Editing a minibinder against a MarR family regulator

The target was a MarR family winged helix-turn-helix transcriptional regulator from Paenibacillus.

Target sequence: MAIDQEILEVSNMFRLLMKKASQDWNRGACKMNLTFPQFQILYSLNSRGSLKVSELADTLNLTSAAITGLTDKLCSQNYAERERATDDRRVVYVSITEEGVNAIDAVKETYRAMIERLFDQLSKEDIQHLRRIFAQMLVNIDN

Starting binder sequence: SYDYENLTYEEFIELIERVKEKAKSPEIRNITLMILKFLAFFNYEEGKLTKEEFEEIEDAILQ

Folding the sequences together gives this model.
């Protein structure tokens, strides 16, 4: 049976909505001069504390050279800082600064504000319908 | 097994971790995580999640 024209229209609307949400994330991060990998580095440092370059490389599934380049940029922005281990000067730890914490909080706040705005004009009844619809979509996706 | 309309904090975390490990494609992973973020936001606005719980769910999606 052919797909209903109305389903195709709604599917396209959903695709555009997902694209818009992704663009607003990027806008918040761009305002703070952060790429997504740089944000992930700061996030890891904020949640786990000081980390070795090798640990960040494992976390992001990137090479140590790539992590070094990303942390160079974070350090130049005063979002992160480096310290060599006292017992092995080949080991470099990276830590987040107060400016770095403020930067990731600003990115999160921008994204949260977008989410709030997305649903702001919807009634309580509309939200309950969306909850039911989203729940059904998760059932359909679930393996 | 999940009641997706009434997910608890622990169920959100478990689902996010499972989706990140086992999603069939990047597209399905991204769609699923976005839907979970919306449902978590709804639960937070209704007082079903504390601010700290909601922030940890956001963190889990981002990591």
């Amino acid at each position: 049976m052919a797909i209903d024209q109305e389903i195709l229209e709604v599917s396209n609307m959903f695709r555009l909505l997902m694209k818009k949400a992704s663009q607003d994330w990027n806008r918040g991060a761009c305002k703070m001069n952060l790429t997504f990998p740089q944000f992930q580095i700061l996030y890891s440092l904020n949640s786990r504390g000081s980390l070795k370059v090798s640990e960040l490389a494992d976390t992001l599934n990137l090479t140590s050279a790539a992590i070094t380049g990303l942390t160079d940029k974070l350090c130049s922005q005063n979002y992160a800082e480096r310290e060599r281990a006292t017992d092995d000067r080949r080991v470099v730890y990276v830590s987040i600064t107060e400016e770095g914490v403020n930067a990731i909080d600003a990115v999160k706040e921008t994204y949260r504000a977008m989410i709030e705005r997305l649903f702001d004009q919807l009634s309580k009844e509309d939200i309950q319908h969306l909850r039911r619809i989203f729940a059904q979509m998760l059932v359909n996706i679930d393996n | 097994s999940y009641d997706y309309e009434n997910l608890t904090y622990e169920e959100f975390i478990e689902l996010i971790e499972r989706v990140k490990e086992k999603a069939k494609s990047p597209e399905i992973r991204n769609i699923t995580l976005m839907i979970l973020k919306f449902l978590a936001f709804f639960n937070y606005e209704e007082g079903k999640l504390t601010k700290e719980e909601f922030e940890e769910i956001e963190d889990a999606i981002l990591q």

Every structure here was modeled, so take each effect on binding as a prediction rather than a measurement.

We begin with E5R+L62K, which left the binder's predicted hold on the target far looser than that of the incumbent, the best design so far. The binder's E5 had lain against target R131, R132 and A135, with a backbone hydrogen bond to R131, while L62 had rested on target W25 and F39. The variant could not be placed reliably. An arginine among arginines and a lysine in an aromatic patch were both plausible culprits.

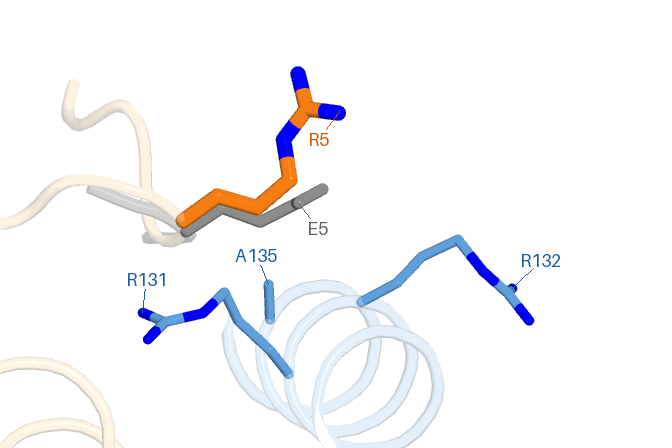
E5R, laid onto the earlier design's pose near target R131, R132 and A135, with the old side chain gray, the new one orange and target residues blue. Only one of the repeated predictions is pictured each time, with dashes for its possible hydrogen bonds; a bond that most other predictions lack is treated as absent in the text.

With F38L+E58A, predicted binding came out far weaker than for the incumbent. F38, in the binder's second helix, had nestled among target I115, L118, F119 and F134, and the smaller leucine reached only the phenylalanines. In the third helix, alanine gave up the salt bridge from E58 to target R112, and binder K51 now sat near that same positive charge. Poorer filling and poorer charge pairing may both have contributed.

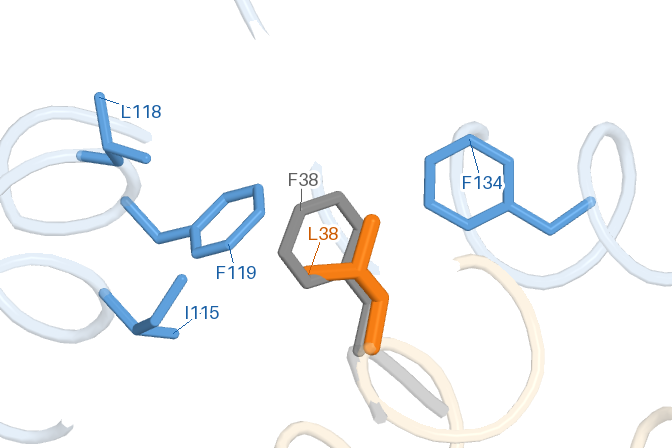
F38L beside target I115, L118, F119 and F134.

F38W+F41G seemed, in the model, to diminish affinity sharply, and no trustworthy arrangement of the complex emerged. Tryptophan may have been too bulky for the space F38 filled, while glycine removed the ring that had covered target I115, E116 and F119. Since the edits came together, we could not divide the blame.

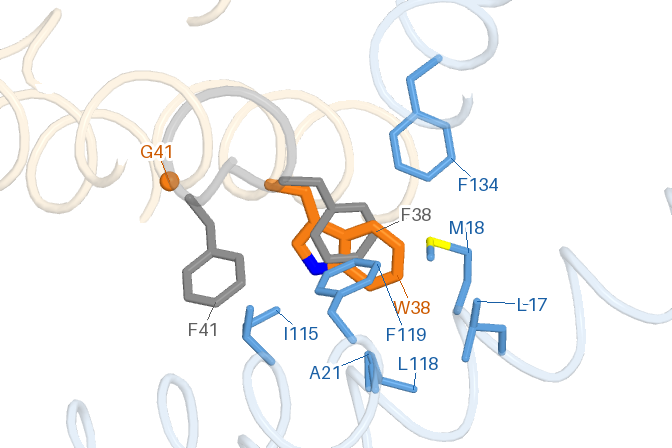
F38W+F41G, with target residues including I115, L118, F119 and F134.

L62M was predicted to be binding-neutral. Near the end of the binder's third helix, methionine traded leucine's contacts with target W25 and F39 for Y43 and K108. This patch apparently offered a flexible, nonpolar side chain more than one place to settle. The incumbent kept its leucine.

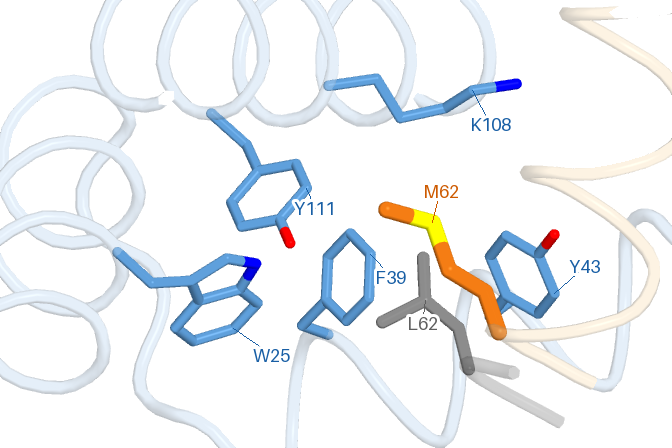
L62M among target W25, F39, Y43, K108 and Y111.

The computed outcome of E5W+N43E was a greatly destabilized complex, with no dependable binding geometry. Both original binder residues had hydrogen-bonded to target R131, E5 through the backbone and N43 from the second helix. You might expect glutamate to suit an arginine, but its extra length, or a bulky tryptophan in the nearby loop, may have crowded the site.

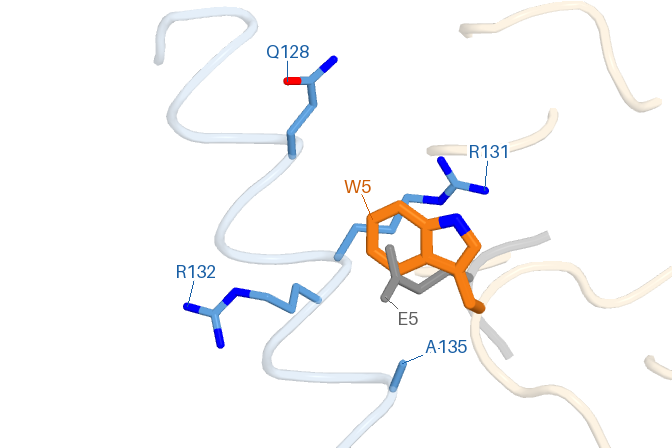
E5W near target Q128, R131, R132 and A135.

The predicted effect of F42G on affinity was severely detrimental. The binder's F42 had been surrounded by target F119, I127, L130, R131 and F134, and without its ring the model found no convincing way to seat the binder. Here a single edit was responsible, which marked F42 as a likely anchor. Glycine would both empty this largely hydrophobic pocket and make the helix more flexible.

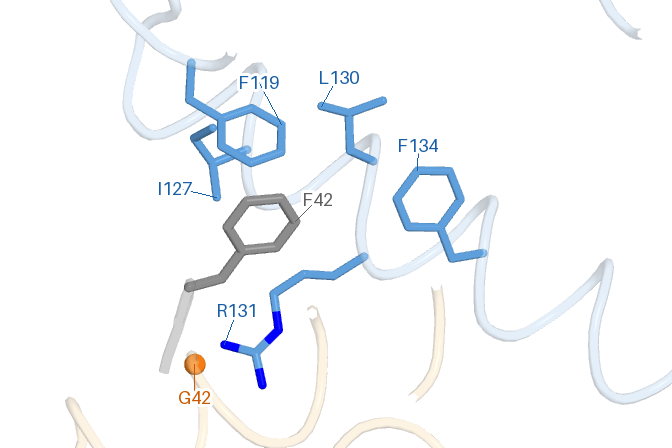
F42G amid target F119, I127, L130, R131 and F134.

T32L+Q63M left the modeled hold looser than the incumbent's. T32, in the binder's second helix, had only grazed target L138 and I141, and leucine made firmer contact with I141. At the binder's tip, methionine stayed against target Y43 but exchanged glutamine's hydrogen bond to S47 for a backbone bond to Q40. The added nonpolar contact did not pay off, though the contacts gave no clear reason.

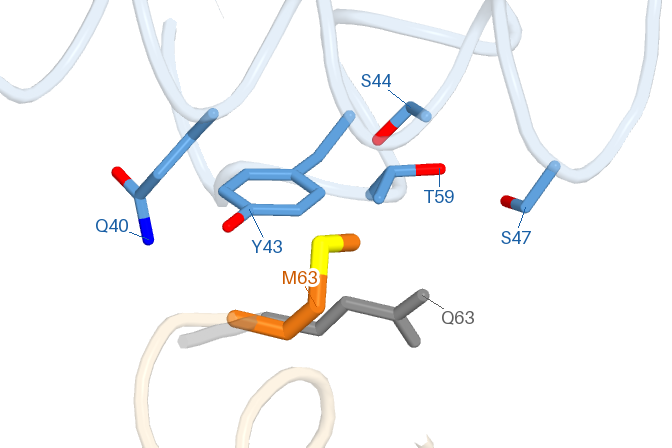
Q63M near target Q40, Y43, S44 and S47.

With E46G, computed binding came out weaker than for the incumbent. At the end of the binder's second helix, E46 had formed a hydrogen bond to target Q128 and a salt bridge with R131. Glycine kept neither, and binder E5 also stopped leaning on R131. Fresh contacts from binder L36 and L39 to target L138 did not compensate, suggesting that this glutamate's polar pairing mattered.

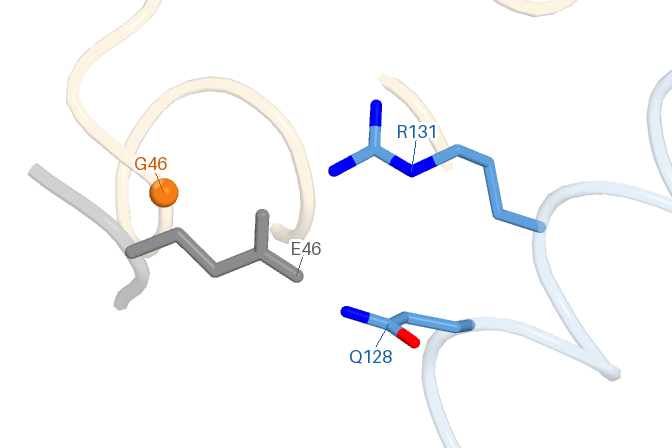
E46G beside target Q128 and R131.

N43D+L62F seemed to leave predicted affinity intact. Aspartate turned the hydrogen bond with target R131 into a salt bridge, but binder E5 lost its grip on that arginine. Phenylalanine left target W25, kept F39 and spread onto Y43, K108 and Y111. Gains and losses may have cancelled, and neither edit was carried forward.

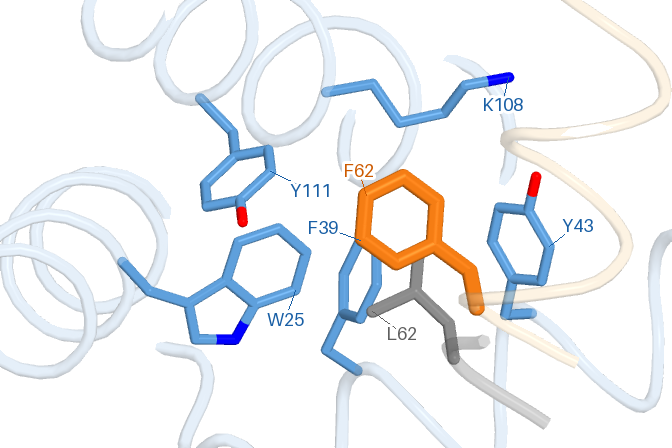
L62F among target W25, F39, Y43, K108 and Y111.

Y4H+D59G was a predicted loss for binding. In the binder's opening loop, histidine preserved the contacts with target A135, L138 and V139 but dropped the hydrogen bond to D142. In the third helix, D59 had lain against target Y43, hydrogen-bonded to it and formed a salt bridge with K108, whereas glycine merely brushed Y43. More was surrendered at position 59, although its share of the loss was not isolated.

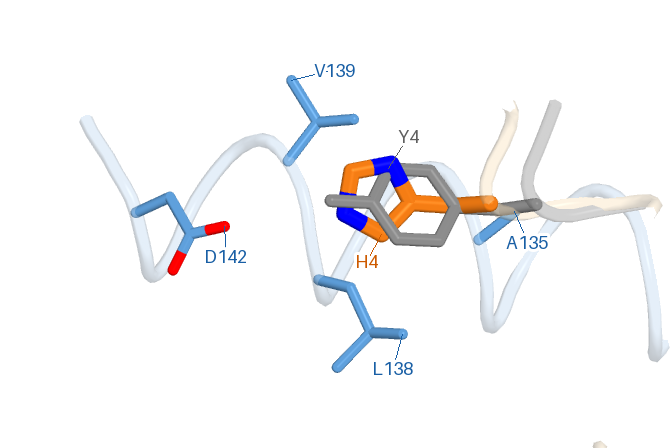
Y4H beside target A135, L138, V139 and D142.

The modeled outcome of I35L+D59Y was a more stable complex. In the binder's second helix, leucine retained target F134, M137 and L138 and also reached F14. Y59 gave up aspartate's polar bonds and lay against target F39, Q40 and Y43, an aromatic side chain on a largely aromatic surface. Meanwhile binder E55 picked up Y43 and K108, and M34 reached F14, although F38 slipped off I115. Broader packing probably explained the gain, but the credit belonged to the pair. This variant became the incumbent.

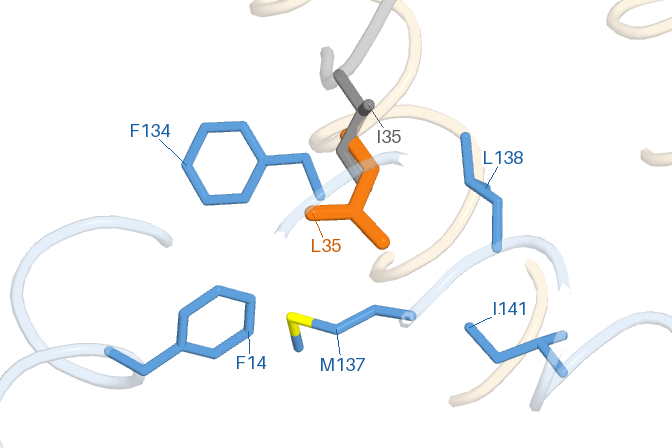
I35L among target F14, F134, M137, L138 and I141.

The expected effect of M34L+L39F on affinity was strongly detrimental. Both edits lay in the binder's second helix. L34 touched target F14 and M18 just as methionine had, and F39 added target A135 and L138 to leucine's R131 and F134. Elsewhere, binder L35 lost M137, E5 lost R132 and K37 lost its hydrogen bond to Y111, while F38 regained I115. The larger ring may have shifted the helix, but the contacts did not fully account for so large a drop.

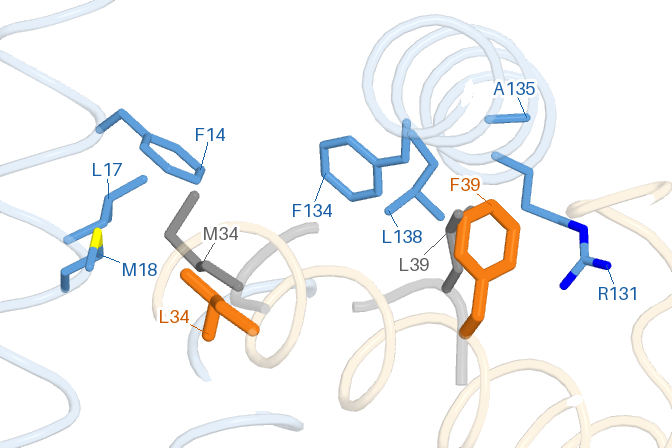
M34L+L39F, with target residues including F14, M18, R131, F134, A135 and L138.

L62M, now on the new incumbent, left the predicted hold as it was. In this background the binder's leucine touched target W25 and F36, and methionine touched F36 and F39. Once again one set of nonpolar contacts seemed about as good as another, and leucine stayed.

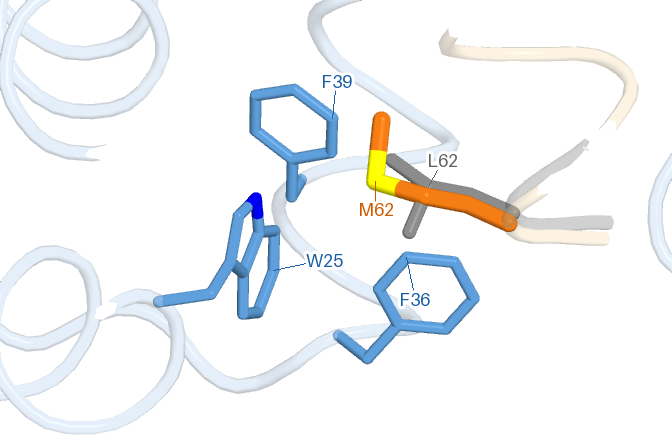
L62M beside target W25, F36 and F39.

With E56V, modeled binding came out weaker than for the incumbent. E56, in the binder's third helix, had been hydrogen-bonding to target Y43, and valine made no lasting contact with the target. The lost bond was the simplest explanation, though valine's branched side chain also suits a helix poorly.

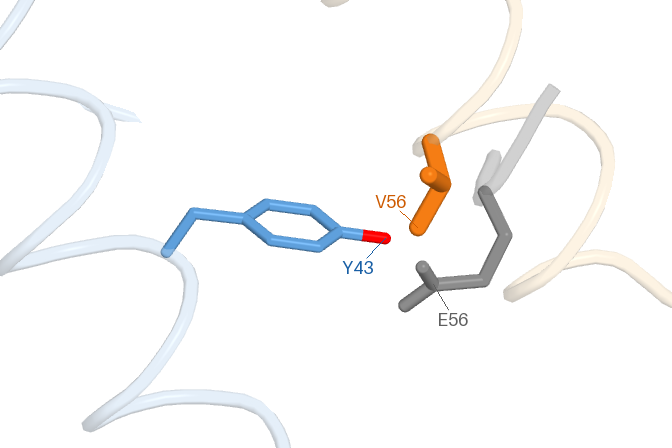
E56V near target Y43.

Y4W appeared to leave computed affinity intact. Tryptophan covered target A135, L138 and V139 as the binder's tyrosine had, and rested against D142 without the hydrogen bond. That bond was apparently dispensable when a large ring covered the patch. The edit was not kept.

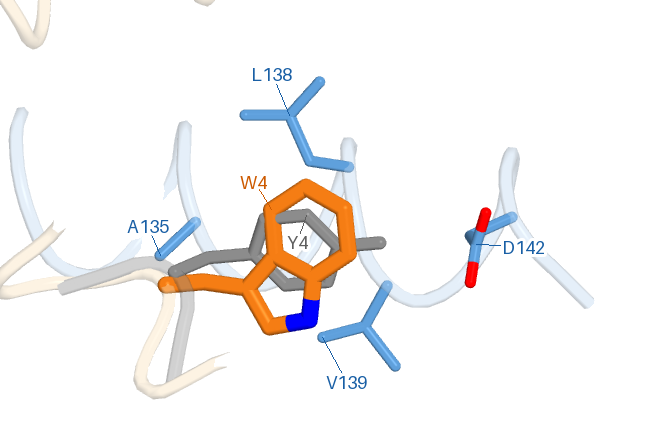
Y4W beside target A135, L138, V139 and D142.

E58M was a predicted gain for binding. In the incumbent, the binder's E58 no longer paired with target R112 as it had at the start, and lay instead against Y111. Methionine kept that contact, while binder E55 lost a backbone hydrogen bond to Y43 and a salt bridge with R112. So new contacts did not explain the gain. More likely, a long uncharged side chain suited the tyrosine ring better than a carboxylate, while the alanine tried earlier had been too short to stay in touch. E58M joined the incumbent.

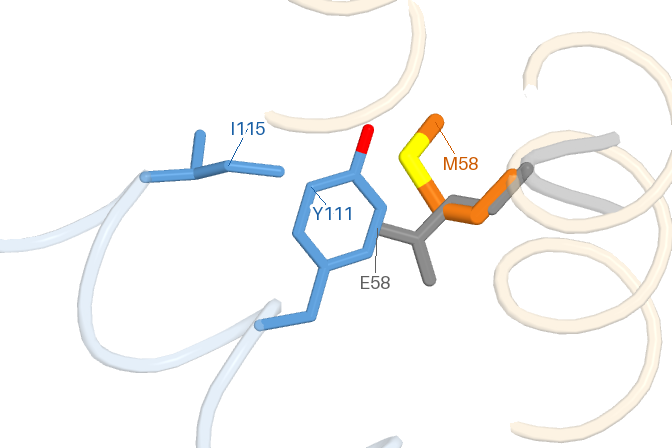
E58M near target Y111 and I115.

The predicted outcome of Y4F+E46H was a less stable complex. The binder's F4 stayed against target A135, L138 and V139 and touched D142, but had no hydroxyl to bond with it. H46 managed a hydrogen bond to target R131, yet lost both the salt bridge and the bond to Q128. Given what glycine had done there, position 46 was the likelier cause.

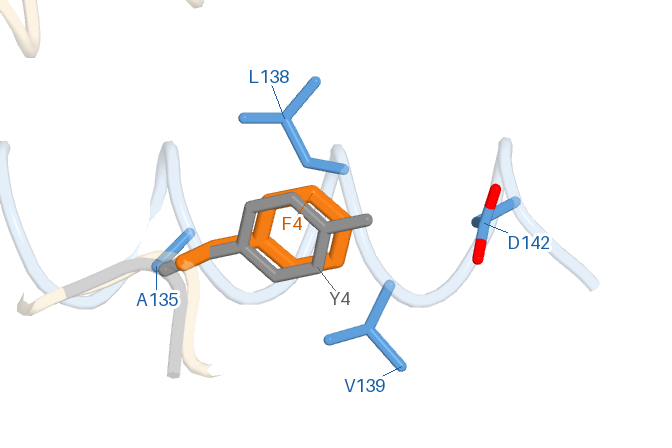
Y4F beside target A135, L138, V139 and D142.

From Y4F+E5N, no real effect on affinity was expected. F4 again covered target A135, L138 and V139. N5 kept the backbone hydrogen bond to target R131 while giving up glutamate's packing against R131, R132 and A135, so that packing did not look essential. Seeing Y4F tolerated here also strengthened the suspicion against E46H. Neither edit was adopted.

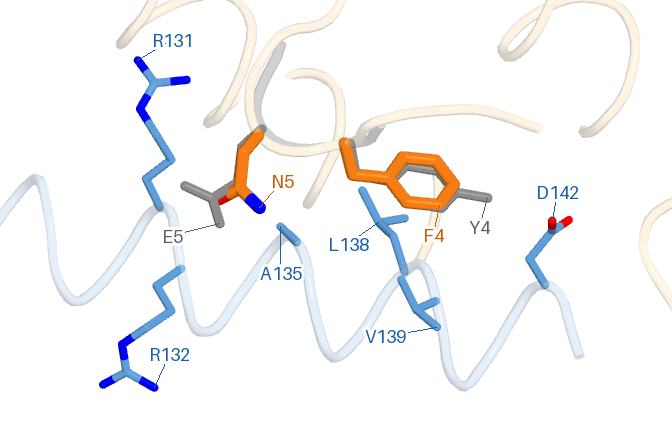
Y4F+E5N near target R131, R132, A135, L138, V139 and D142.

That left I35L+E58M+D59Y as the best design overall, with a confidently modeled interface and predicted binding far stronger than at the start.

Final binder sequence: SYDYENLTYEEFIELIERVKEKAKSPEIRNITLMLLKFLAFFNYEEGKLTKEEFEEIMYAILQ

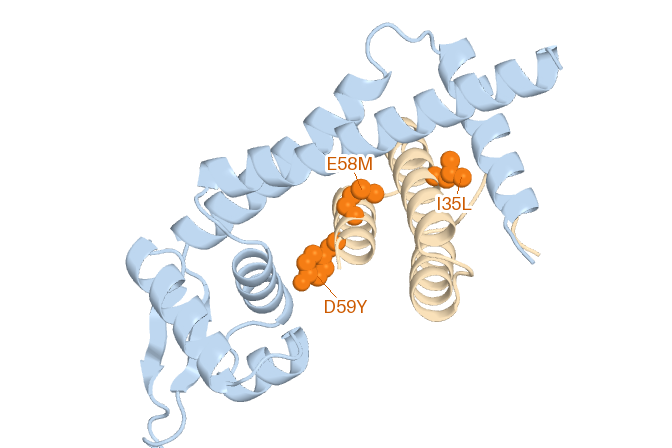
The whole final complex, with the target pale blue, the binder pale orange and the side chains changed by I35L, E58M and D59Y as orange spheres.

So what did this target want? The predictions favored a hydrophobic face on the binder's second helix, with F38, F41 and F42 filling the surface around target I115, F119 and F134. The evidence was clearest for F42, since the others were changed only in pairs. Alongside them, the best design had M34, L35 and L39 covering the stretch from target F14 to L138.

On the third helix, the models favored a long nonpolar side chain at binder position 58, against target Y111, and, together with L35, a tyrosine at 59, against target F39, Q40 and Y43. Around the edges they favored binder E46 for target Q128 and R131, and binder E56 for target Y43. There was more freedom at binder position 62, which accepted leucine, methionine or phenylalanine, and at position 4, which accepted tyrosine, tryptophan or phenylalanine.

The predictions argued against glycine at contact positions and against giving up E46 or E56. With less certainty, because the edits came in pairs, they also disfavored resizing binder F38, enlarging L39, putting arginine or tryptophan at position 5, or putting lysine at 62. Throughout, touching more of the target was no guarantee of better predicted binding, and the fit and chemistry of each side chain seemed to matter more.